The target is a HicA family toxin of a type II toxin-antitoxin system, from a Phycisphaerales bacterium.

Target sequence: MPLPKGLRPRQVVRALQRAGWTVARQAGGHLILSKPGRRPIPVPQHKTIKTGLLRRIIVEAGLTVDEFNDLR

Starting antibody Fv, numbered sequentially along each chain: VH: QVQLVESGGGSVQPGRSLRLSCEASGFTFSKYAMHWVRQPPGKGLEWVSSINSDGSNIAYADSVKGRFTISRDNARNSLYLQMNSLRLEDTAFYYCAKSYNPSSSLFGYPDYWGQGTLVTVSS VL: QSVLTQPPSASGTPGQRVTISCSGSSSNVDIDNVYWYQQLPGTAPKLLIYRTSNRASGVPDRFSGSRSGTSASLAISGLRSEDEADYYCAALSDSLDSPYVFGTGTKVTVL

Predicted starting complex, target first:
């Protein structure tokens, strides 16, 4: 499935929360999401998420694109 | 090819218990979240409970919390719903459904539904 | 709690086009991905449309799904008597405590 375009930060953060991530803190215009046993994921909070960054977020979250699309 | 077969429905008085089973085949059961959805006769669909692929995450509708328990046995390809303290408003067809994509997440849309089993709660 | 609102009924004569809307009841509902289910009389629900616009296997192309803003639509073109059924949308709940919510349902009648 193709990556979605033009996602707002709220959509990305909500999908990660549904995948078991929590917002741990805010730093430098980013929300920092955490999950036990995984490295934190920074998500920009004030701009549309570009597809390159989105792909990286999905991989770091341990999701497939299909899993992410079901959660967003 | 996917099959979901519910059983265990019946007629009971308020305050009694029933246990529903759903036997799955035609897919790798242990990779999918599973759902119970109910439908009172002549009315709409209502989500009841969901369980993720390994059973580590579970959710219930507010109307059944504390009374119903969802569980799964991945070795037997089986999903269960233990329904205690049944009430008149629990009368419904109960459907077992599998999520659309394999995922360890609780959040997935049902894509295949069983034929349902009728639970009637009446005095 | 989030609610997906559908018209309670829709009708048409054979060959007509019928559309069914599905919309959130609050500003906290975002229908990015919507599923549509058909329930023929006396049967279990069957998946028609997944992820807003994709037809499930075996579903005729006269069934189509779309989204505009916070509303999703199912369209049935070339209406046939066998399309007489109840139709439900579903979307992810805006609550993290529950996975999804069903729409209120639409009875389609073929006149």
């Amino acid at each position: 499935m193709p990556l979605p375009k033009g996602l707002r930060p709220r959509q990305v953060v909500r999908a990660l929360q549904r995948a078991g991530w929590t917002v741990a803190r805010q730093a430098g215009g980013h929300l920092i999401l955490s999950k036990p046993g995984r490295r934190p994921i920074p998500v920009p909070q004030h701009k549309t998420i570009k597809t390159g960054l989105l792909r990286r977020i999905i991989v770091e979250a341990g999701l497939t694109v299909d899993e992410f699309n079901d959660l967003r | 090819q996917v099959q979901l077969v519910e059983s265990g429905g019946g007629s009971v008085q308020p305050g009694r218990s029933l246990r529903l089973s759903c036997e799955a085949s035609g897919f790798t059961f242990s990779k999918y979240a599973m759902h119970w959805v109910r439908q009172p006769p002549g009315k709409g669909l209502e989500w009841v409970s969901s369980i993720n692929s390994d059973g580590s995450n579970i959710a219930y509708a507010d109307s059944v919390k504390g009374r119903f328990t969802i569980s799964r046995d991945n070795a037997r390809n089986s999903l269960y719903l233990q329904m205690n303290s049944l009430r008149l408003e629990d009368t419904a067809f109960y459907y077992c459904a599998k999520s659309y994509n394999p995922s360890s997440s609780l959040f997935g849309y049902p894509d295949y539904w069983g034929q349902g089993t009728l639970v009637t709660v009446s005095s | 709690q989030s609610v997906l609102t559908q018209p309670p009924s829709a009708s048409g004569t054979p060959g007509q086009r019928v559309t069914i809307s599905c919309s959130g009841s609050s500003s906290n509902v975002d229908i990015d991905n919507v599923y549509w289910y058909q329930q023929l009389p006396g049967t279990a629900p069957k998946l028609l449309i997944y992820r807003t616009s994709n037809r499930a296997s075996g579903v005729p192309d006269r069934f189509s799904g779309s989204r505009s803003g916070t509303s999703a639509s199912l369209a049935i073109s070339g209406l046939r008597s066998e399309d007489e059924a109840d139709y439900y949308c579903a979307a992810l709940s805006d609550s993290l405590d529950s996975p999804y919510v069903f729409g209120t349902g639409t009875k389609v009648t073929v006149l």

All structures here are computed, and the effect of each swap is inferred from a prediction of the interface, not from measurement.

The first design swaps heavy phenylalanine 107 to leucine in CDR-H3 and light aspartate 94 to threonine in CDR-L3. The pair is predicted to destabilize the complex. In the starting antibody, heavy Phe107 lies against the target's Arg18 and Leu71, and the backbone of light Asp94 hydrogen-bonds to target Arg14. The variant has no reliable docking arrangement, so its contacts cannot be read. Losing a flat ring and a negative charge near arginines could each be costly.

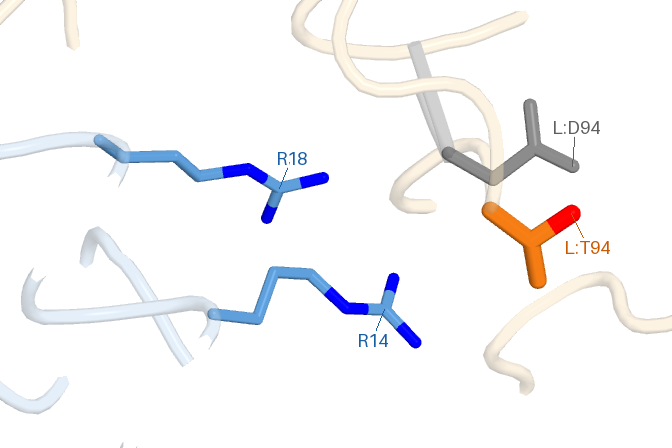
Light aspartate 94 to threonine near target Arg14 and Arg18, with the old side chain gray, the new one orange and target residues blue. Throughout, dashed lines are the polar contacts of just the one model drawn; the text goes by what most predictions agree on, which may be fewer bonds.

Swapping heavy asparagine 101 to arginine, in CDR-H3, leaves predicted stability about the same. The asparagine rests on target Asp66 and Asp70 and hydrogen-bonds to the latter, whereas arginine forms a salt bridge with Asp70. The charge suits this acidic helix but may only make up for the contacts it replaces. The starting antibody remains the incumbent.

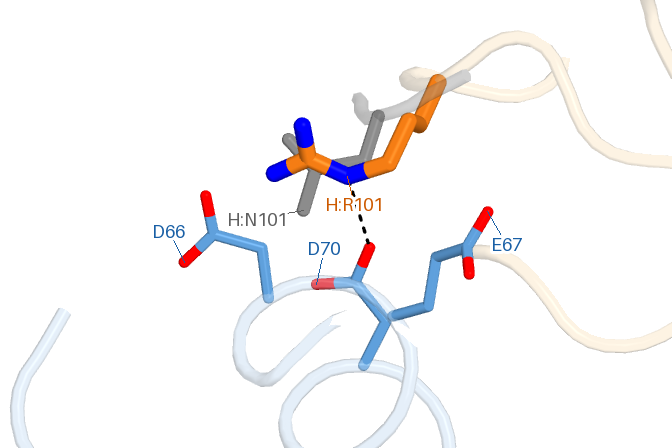
Heavy asparagine 101 to arginine, with target Asp66, Glu67 and Asp70.

The next design combines heavy tyrosine 109 to arginine in CDR-H3 with light valine 29 to threonine in CDR-L1. It is predicted to stabilize the complex greatly and becomes the incumbent. Heavy Tyr109 only grazes target Asp70, but arginine hydrogen-bonds to its backbone. Light Asn33 and Tyr35 also gain hydrogen bonds to Asp70, while heavy Phe107 leaves target Leu71. Light position 29 has no lasting contact in either form. A richer polar network around Asp70 is a plausible cause, though neither swap is tested alone.

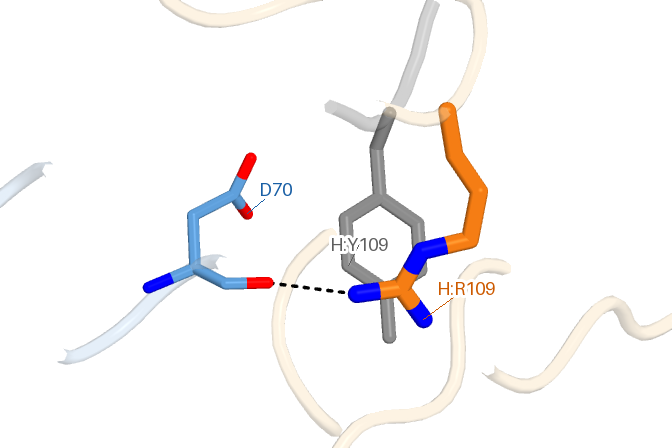
Heavy tyrosine 109 to arginine, with target Asp70.

Heavy serine 105 to asparagine and phenylalanine 107 to tryptophan, both in CDR-H3, come next with light leucine 92 to phenylalanine in CDR-L3. The prediction is a destabilized complex. Heavy Asn105 lacks the serine's hydrogen bond to the backbone of target Arg18, but Trp107 supplies one and reaches target Leu71. Light Phe92 extends the leucine's packing on Arg18 and Leu71 to target Arg72. These contacts do not explain the setback, although larger side chains may crowd the patch.

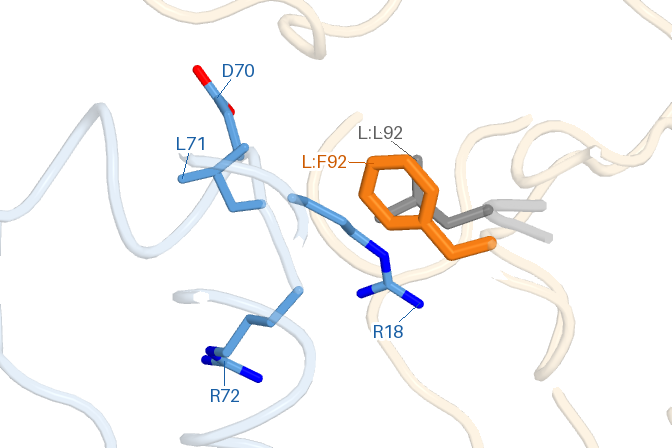
Light leucine 92 to phenylalanine, with target Arg18, Asp70, Leu71 and Arg72.

Pairing heavy serine 103 to leucine in CDR-H3 with light arginine 51 to isoleucine in CDR-L2 is predicted to destabilize the complex. Light Arg51 forms salt bridges with target Asp66 and Asp70, while isoleucine merely rests on target Met1 and Asn69. Heavy Leu103 presses against target Glu67 and Asp70, where serine only brushed Glu67. The antibody shifts, and light Asn33 and Tyr35 lose their hydrogen bonds to Asp70. Nonpolar side chains are probably poor partners for these carboxylates.

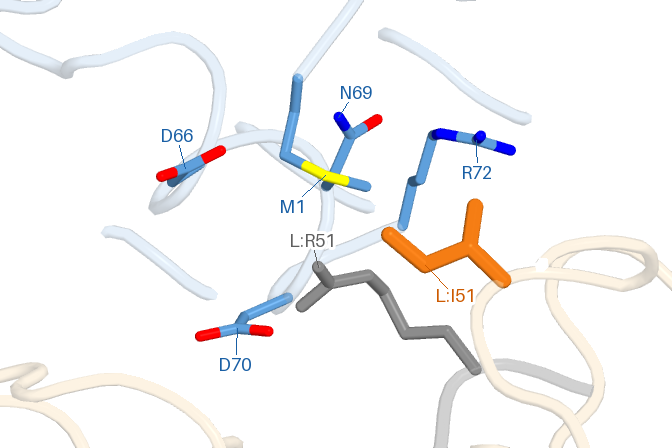
Light arginine 51 to isoleucine, with target Met1, Asp66, Asn69, Asp70 and Arg72.

On its own, heavy serine 104 to aspartate in CDR-H3 is predicted to destabilize the complex. The serine has no regular partner, and the aspartate just skims Lys35 in a target loop. Light Leu92 meanwhile loses its packing on target Leu71. In this setting the new charge seems to gain too little to offset the disturbance.

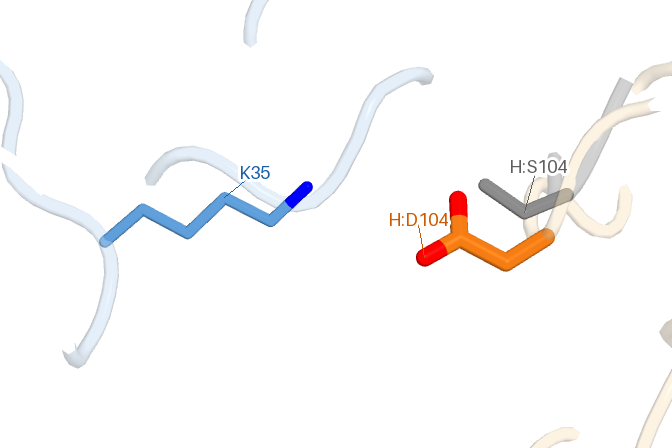
Heavy serine 104 to aspartate, with target Lys35.

Another design swaps heavy asparagine 101 to phenylalanine and, in CDR-L3, light serine 93 to arginine and leucine 96 to isoleucine. Destabilization is the predicted result. Heavy Phe101 covers target Asp66 and Asp70 but cannot keep the asparagine's hydrogen bond to Asp70. Light Arg93 bonds through its backbone to target Arg18, which the serine scarcely reached, while heavy Ser105 loses its own bond to that residue. Light position 96 stays out of steady contact. A nonpolar ring against acids and a positive charge near Arg18 are both possible liabilities.

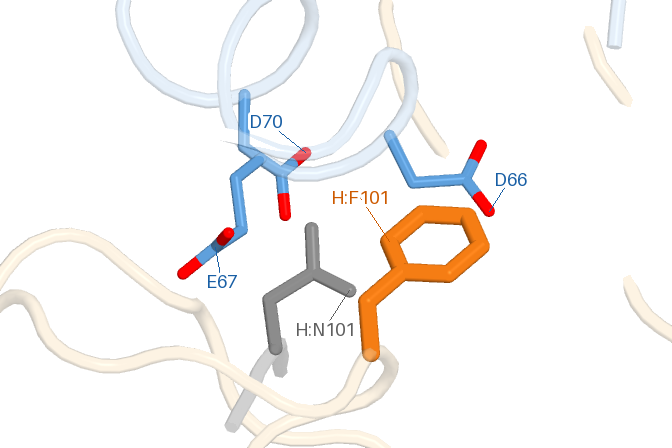
Heavy asparagine 101 to phenylalanine, with target Asp66, Glu67 and Asp70.

With heavy tyrosine 100 to lysine in CDR-H3 and light leucine 92 to tyrosine, predicted stability hardly changes, and the incumbent stays. Heavy position 100 only grazes target Asp70 either way. Light Tyr92 preserves the packing on target Arg18 and Leu71 and adds a hydrogen bond to the Asp70 backbone, and heavy Ser103 gains one to target Glu67. However, heavy Arg109 loses its bond to Asp70, and light Arg51 loses its salt bridges. Gains and losses appear to cancel.

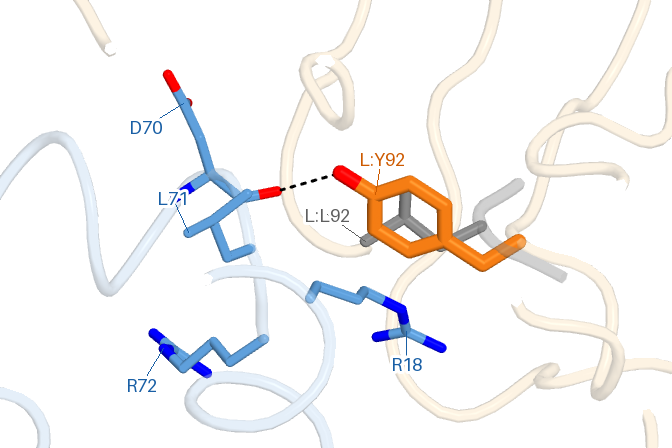
Light leucine 92 to tyrosine, with target Arg18, Asp70, Leu71 and Arg72.

The single swap of light leucine 92 to asparagine is predicted to destabilize the complex. Asparagine still meets target Arg18 but no longer covers Leu71. The antibody moves, bringing light Asp32 into a salt bridge with target Arg72 while heavy Ser105 and light Asn33 lose hydrogen bonds to the target backbone. This suggests that nonpolar surface at light position 92 helps seat the antibody.

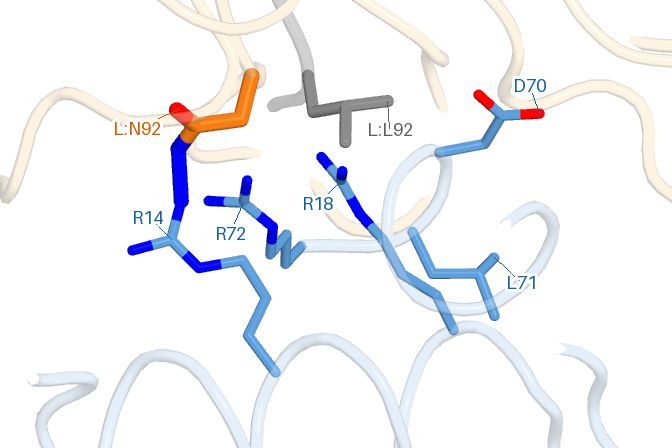
Light leucine 92 to asparagine, with target Arg14, Arg18, Asp70, Leu71 and Arg72.

Swapping light tyrosine 35 to phenylalanine in CDR-L1 yields a predicted destabilization. The tyrosine's hydroxyl hydrogen-bonds to target Asp70, and without it the ring has no persistent contact. Heavy Arg109 also loses its bond to the Asp70 backbone. Since only the hydroxyl differs, this is good evidence that it supports the surrounding network.

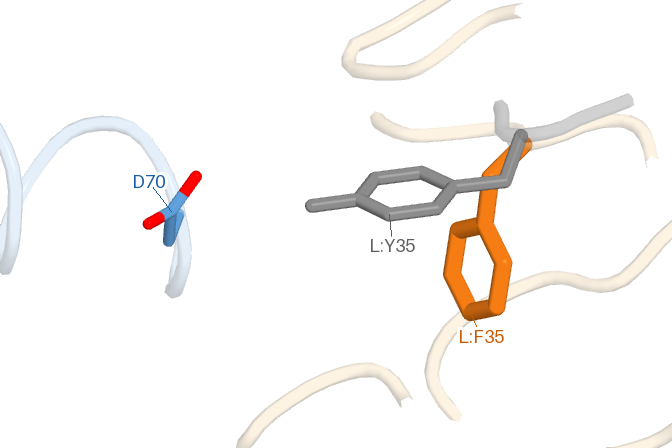
Light tyrosine 35 to phenylalanine, with target Asp70.

Light serine 93 to glycine is predicted to stabilize the complex, and this design becomes the incumbent. Where serine barely reaches target Arg18, glycine hydrogen-bonds to it through the backbone. Heavy Phe107 regains target Leu71 and light Asp32 packs on target Gln11 and Arg72, although heavy Ser105 and light Asn33 give up hydrogen bonds. The bond to Arg18 may not be the whole reason, because arginine made it too in a design that fared worse. Glycine's small size and flexibility may let the loop settle better.

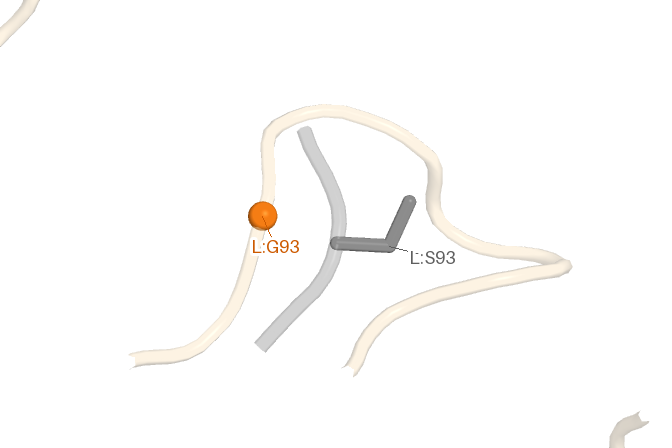
Close-up of light serine 93 to glycine, with no target residue near enough to be drawn.

Within CDR-H3, the following design swaps heavy asparagine 101 to histidine, serine 104 to aspartate and proline 110 to isoleucine. Together they are predicted to stabilize the complex, and all are carried forward. Heavy Asn101 had become only a glancing contact, whereas histidine packs on target Asp66 and Glu67 and hydrogen-bonds to Asp70. Heavy Asp104 now forms a salt bridge with target Lys35. Heavy Ser103 bonds to Glu67, Ser105 bonds to the backbone of target Arg18, and Arg109 pairs with Asp66, though Phe107 again leaves target Leu71.

Heavy position 110 has no steady contact before or after, but replacing proline could reshape the loop. Aspartate 104 was unfavorable alone in an earlier background, so its value seems to depend on context, and no single swap can take the credit.

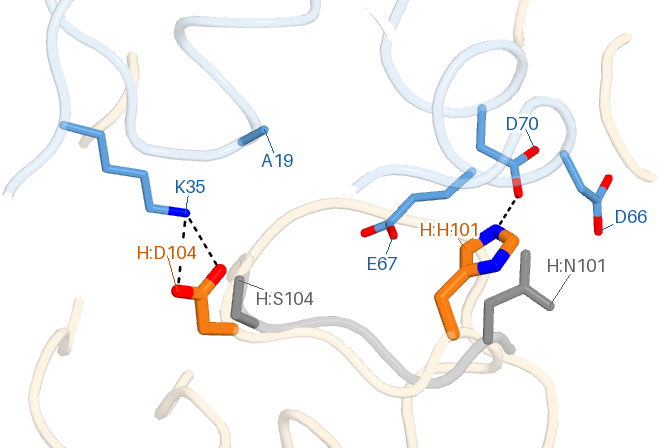
Heavy asparagine 101 to histidine and serine 104 to aspartate, with the old binder laid onto the new pose beside target Ala19, Lys35, Asp66, Glu67 and Asp70.

Heavy tyrosine 100 to leucine and serine 103 to isoleucine, combined with light tyrosine 50 to histidine in the framework, are predicted to destabilize the complex. Heavy Ile103 trades the serine's hydrogen bond to target Glu67 for packing on Glu67 and Leu71. Heavy position 100 stays marginal, and light His50 loses the tyrosine's faint contact with target Asp70. The salt bridges of heavy Asp104 to target Lys35 and heavy Arg109 to target Asp66 disappear. These losses apparently outweigh a new bridge between light Asp94 and target Arg14.

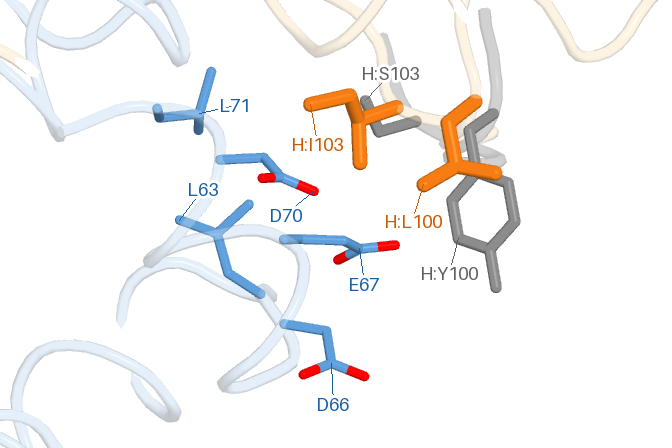
Heavy serine 103 to isoleucine and tyrosine 100 to leucine, with target Leu63, Asp66, Glu67, Asp70 and Leu71.

For heavy histidine 101 to tyrosine with heavy aspartate 104 to threonine, the prediction is strong destabilization. Tyrosine actually hydrogen-bonds more widely than histidine, engaging target Asp66, Glu67 and Asp70. Yet light Tyr35 loses its bond to Asp70, and heavy Arg109 stops packing there. Threonine reduces the salt bridge with target Lys35 to a hydrogen bond. The larger ring may displace better partners of Asp70, but the lost charge could matter too.

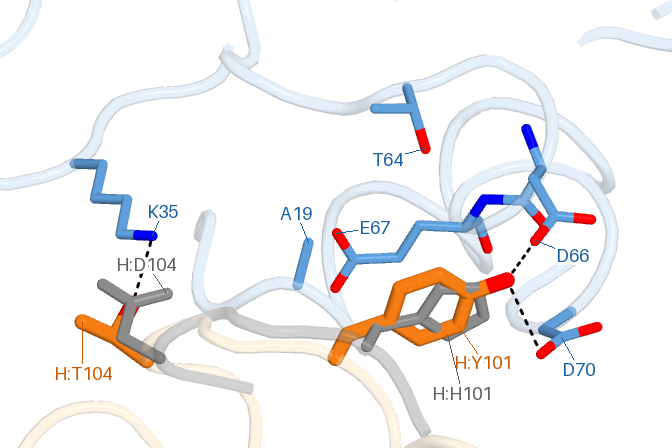
Heavy histidine 101 to tyrosine and aspartate 104 to threonine, with target Ala19, Lys35, Thr64, Asp66, Glu67 and Asp70.

Heavy histidine 101 to glycine is predicted to be roughly neutral, so the incumbent is kept. The histidine's packing and its bond to target Asp70 give way to a faint touch on Glu67, and heavy Ser103 loses its bond to Glu67. Neighbors seem to compensate, as heavy Tyr100 bonds to target Asp66 and heavy Pro102 packs on target Leu63. Histidine therefore looks dispensable.

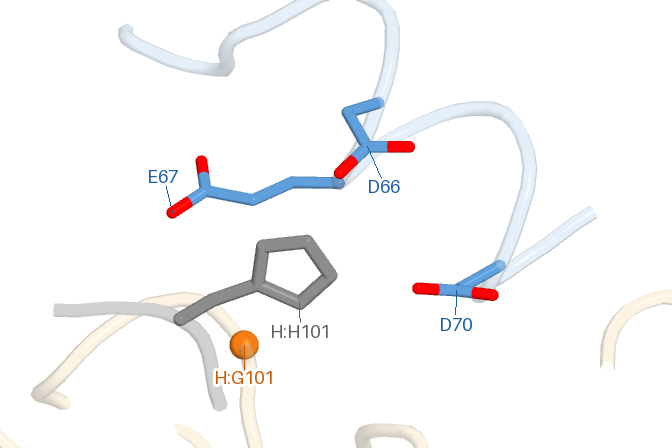
Heavy histidine 101 to glycine, with target Asp66, Glu67 and Asp70.

A further design swaps heavy glycine 108 to isoleucine in CDR-H3, light aspartate 32 to threonine in CDR-L1 and light leucine 96 to serine. It is predicted to destabilize the complex severely. Heavy Ile108 presses on target Glu67 and Leu71 where glycine only skimmed Leu71, and heavy His101 switches its bond from target Asp70 to Asp66. Light Thr32 gains hydrogen bonds to target Arg14 and Arg72 that the aspartate lacked, but light Ser96 abandons the leucine's packing on target Gln17 and Arg18. Lost packing and a crowded heavy loop are possible causes.

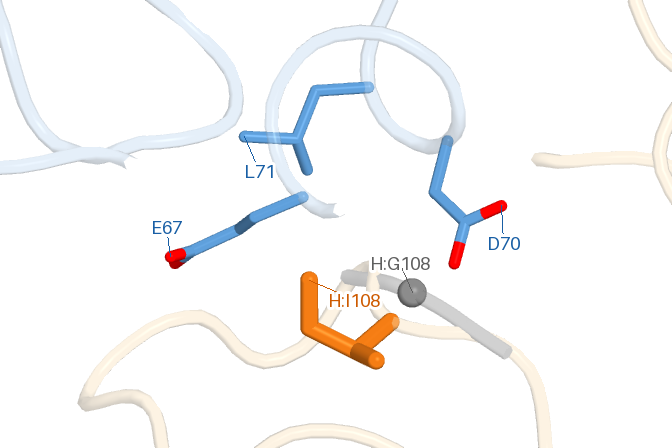
Heavy glycine 108 to isoleucine, with target Glu67, Asp70 and Leu71.

The best design overall is the incumbent carrying heavy His101, Asp104, Arg109 and Ile110 with light Thr29 and Gly93. Its interface is confidently modelled, and its complex is predicted to be far more stable than the starting one.

Final sequence: VH: QVQLVESGGGSVQPGRSLRLSCEASGFTFSKYAMHWVRQPPGKGLEWVSSINSDGSNIAYADSVKGRFTISRDNARNSLYLQMNSLRLEDTAFYYCAKSYHPSDSLFGRIDYWGQGTLVTVSS VL: QSVLTQPPSASGTPGQRVTISCSGSSSNTDIDNVYWYQQLPGTAPKLLIYRTSNRASGVPDRFSGSRSGTSASLAISGLRSEDEADYYCAALGDSLDSPYVFGTGTKVTVL

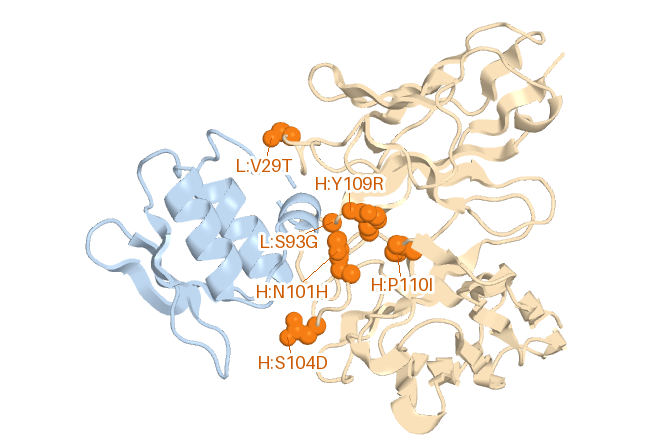
The whole final complex, with the target pale blue, the binder pale orange and side chains that differ from the start shown as orange spheres.

The predictions favor a binder that surrounds the target's acidic helix, especially Asp70, with positive charges and hydrogen-bond donors. Heavy Arg109 and light Arg51 pair with Asp66 and Asp70, light Tyr35 offers its hydroxyl to Asp70, and heavy Ser103 bonds to Glu67. Heavy Asp104 suits target Lys35 when the loop brings the two together, while heavy position 101 tolerates side chains as different as histidine, arginine and glycine.

Around target Gln17, Arg18 and Leu71, the predictions favor nonpolar packing from heavy Phe107 and light Leu92 and Leu96, with a flexible glycine at light position 93. They disfavor removing the light Tyr35 hydroxyl or putting a small polar residue at light position 92. Designs with leucine or isoleucine at heavy positions 103 or 108, or phenylalanine or tyrosine at heavy 101, also fare worse, though always alongside other swaps. Added contacts appear to be worth little when they disturb the network around Asp70.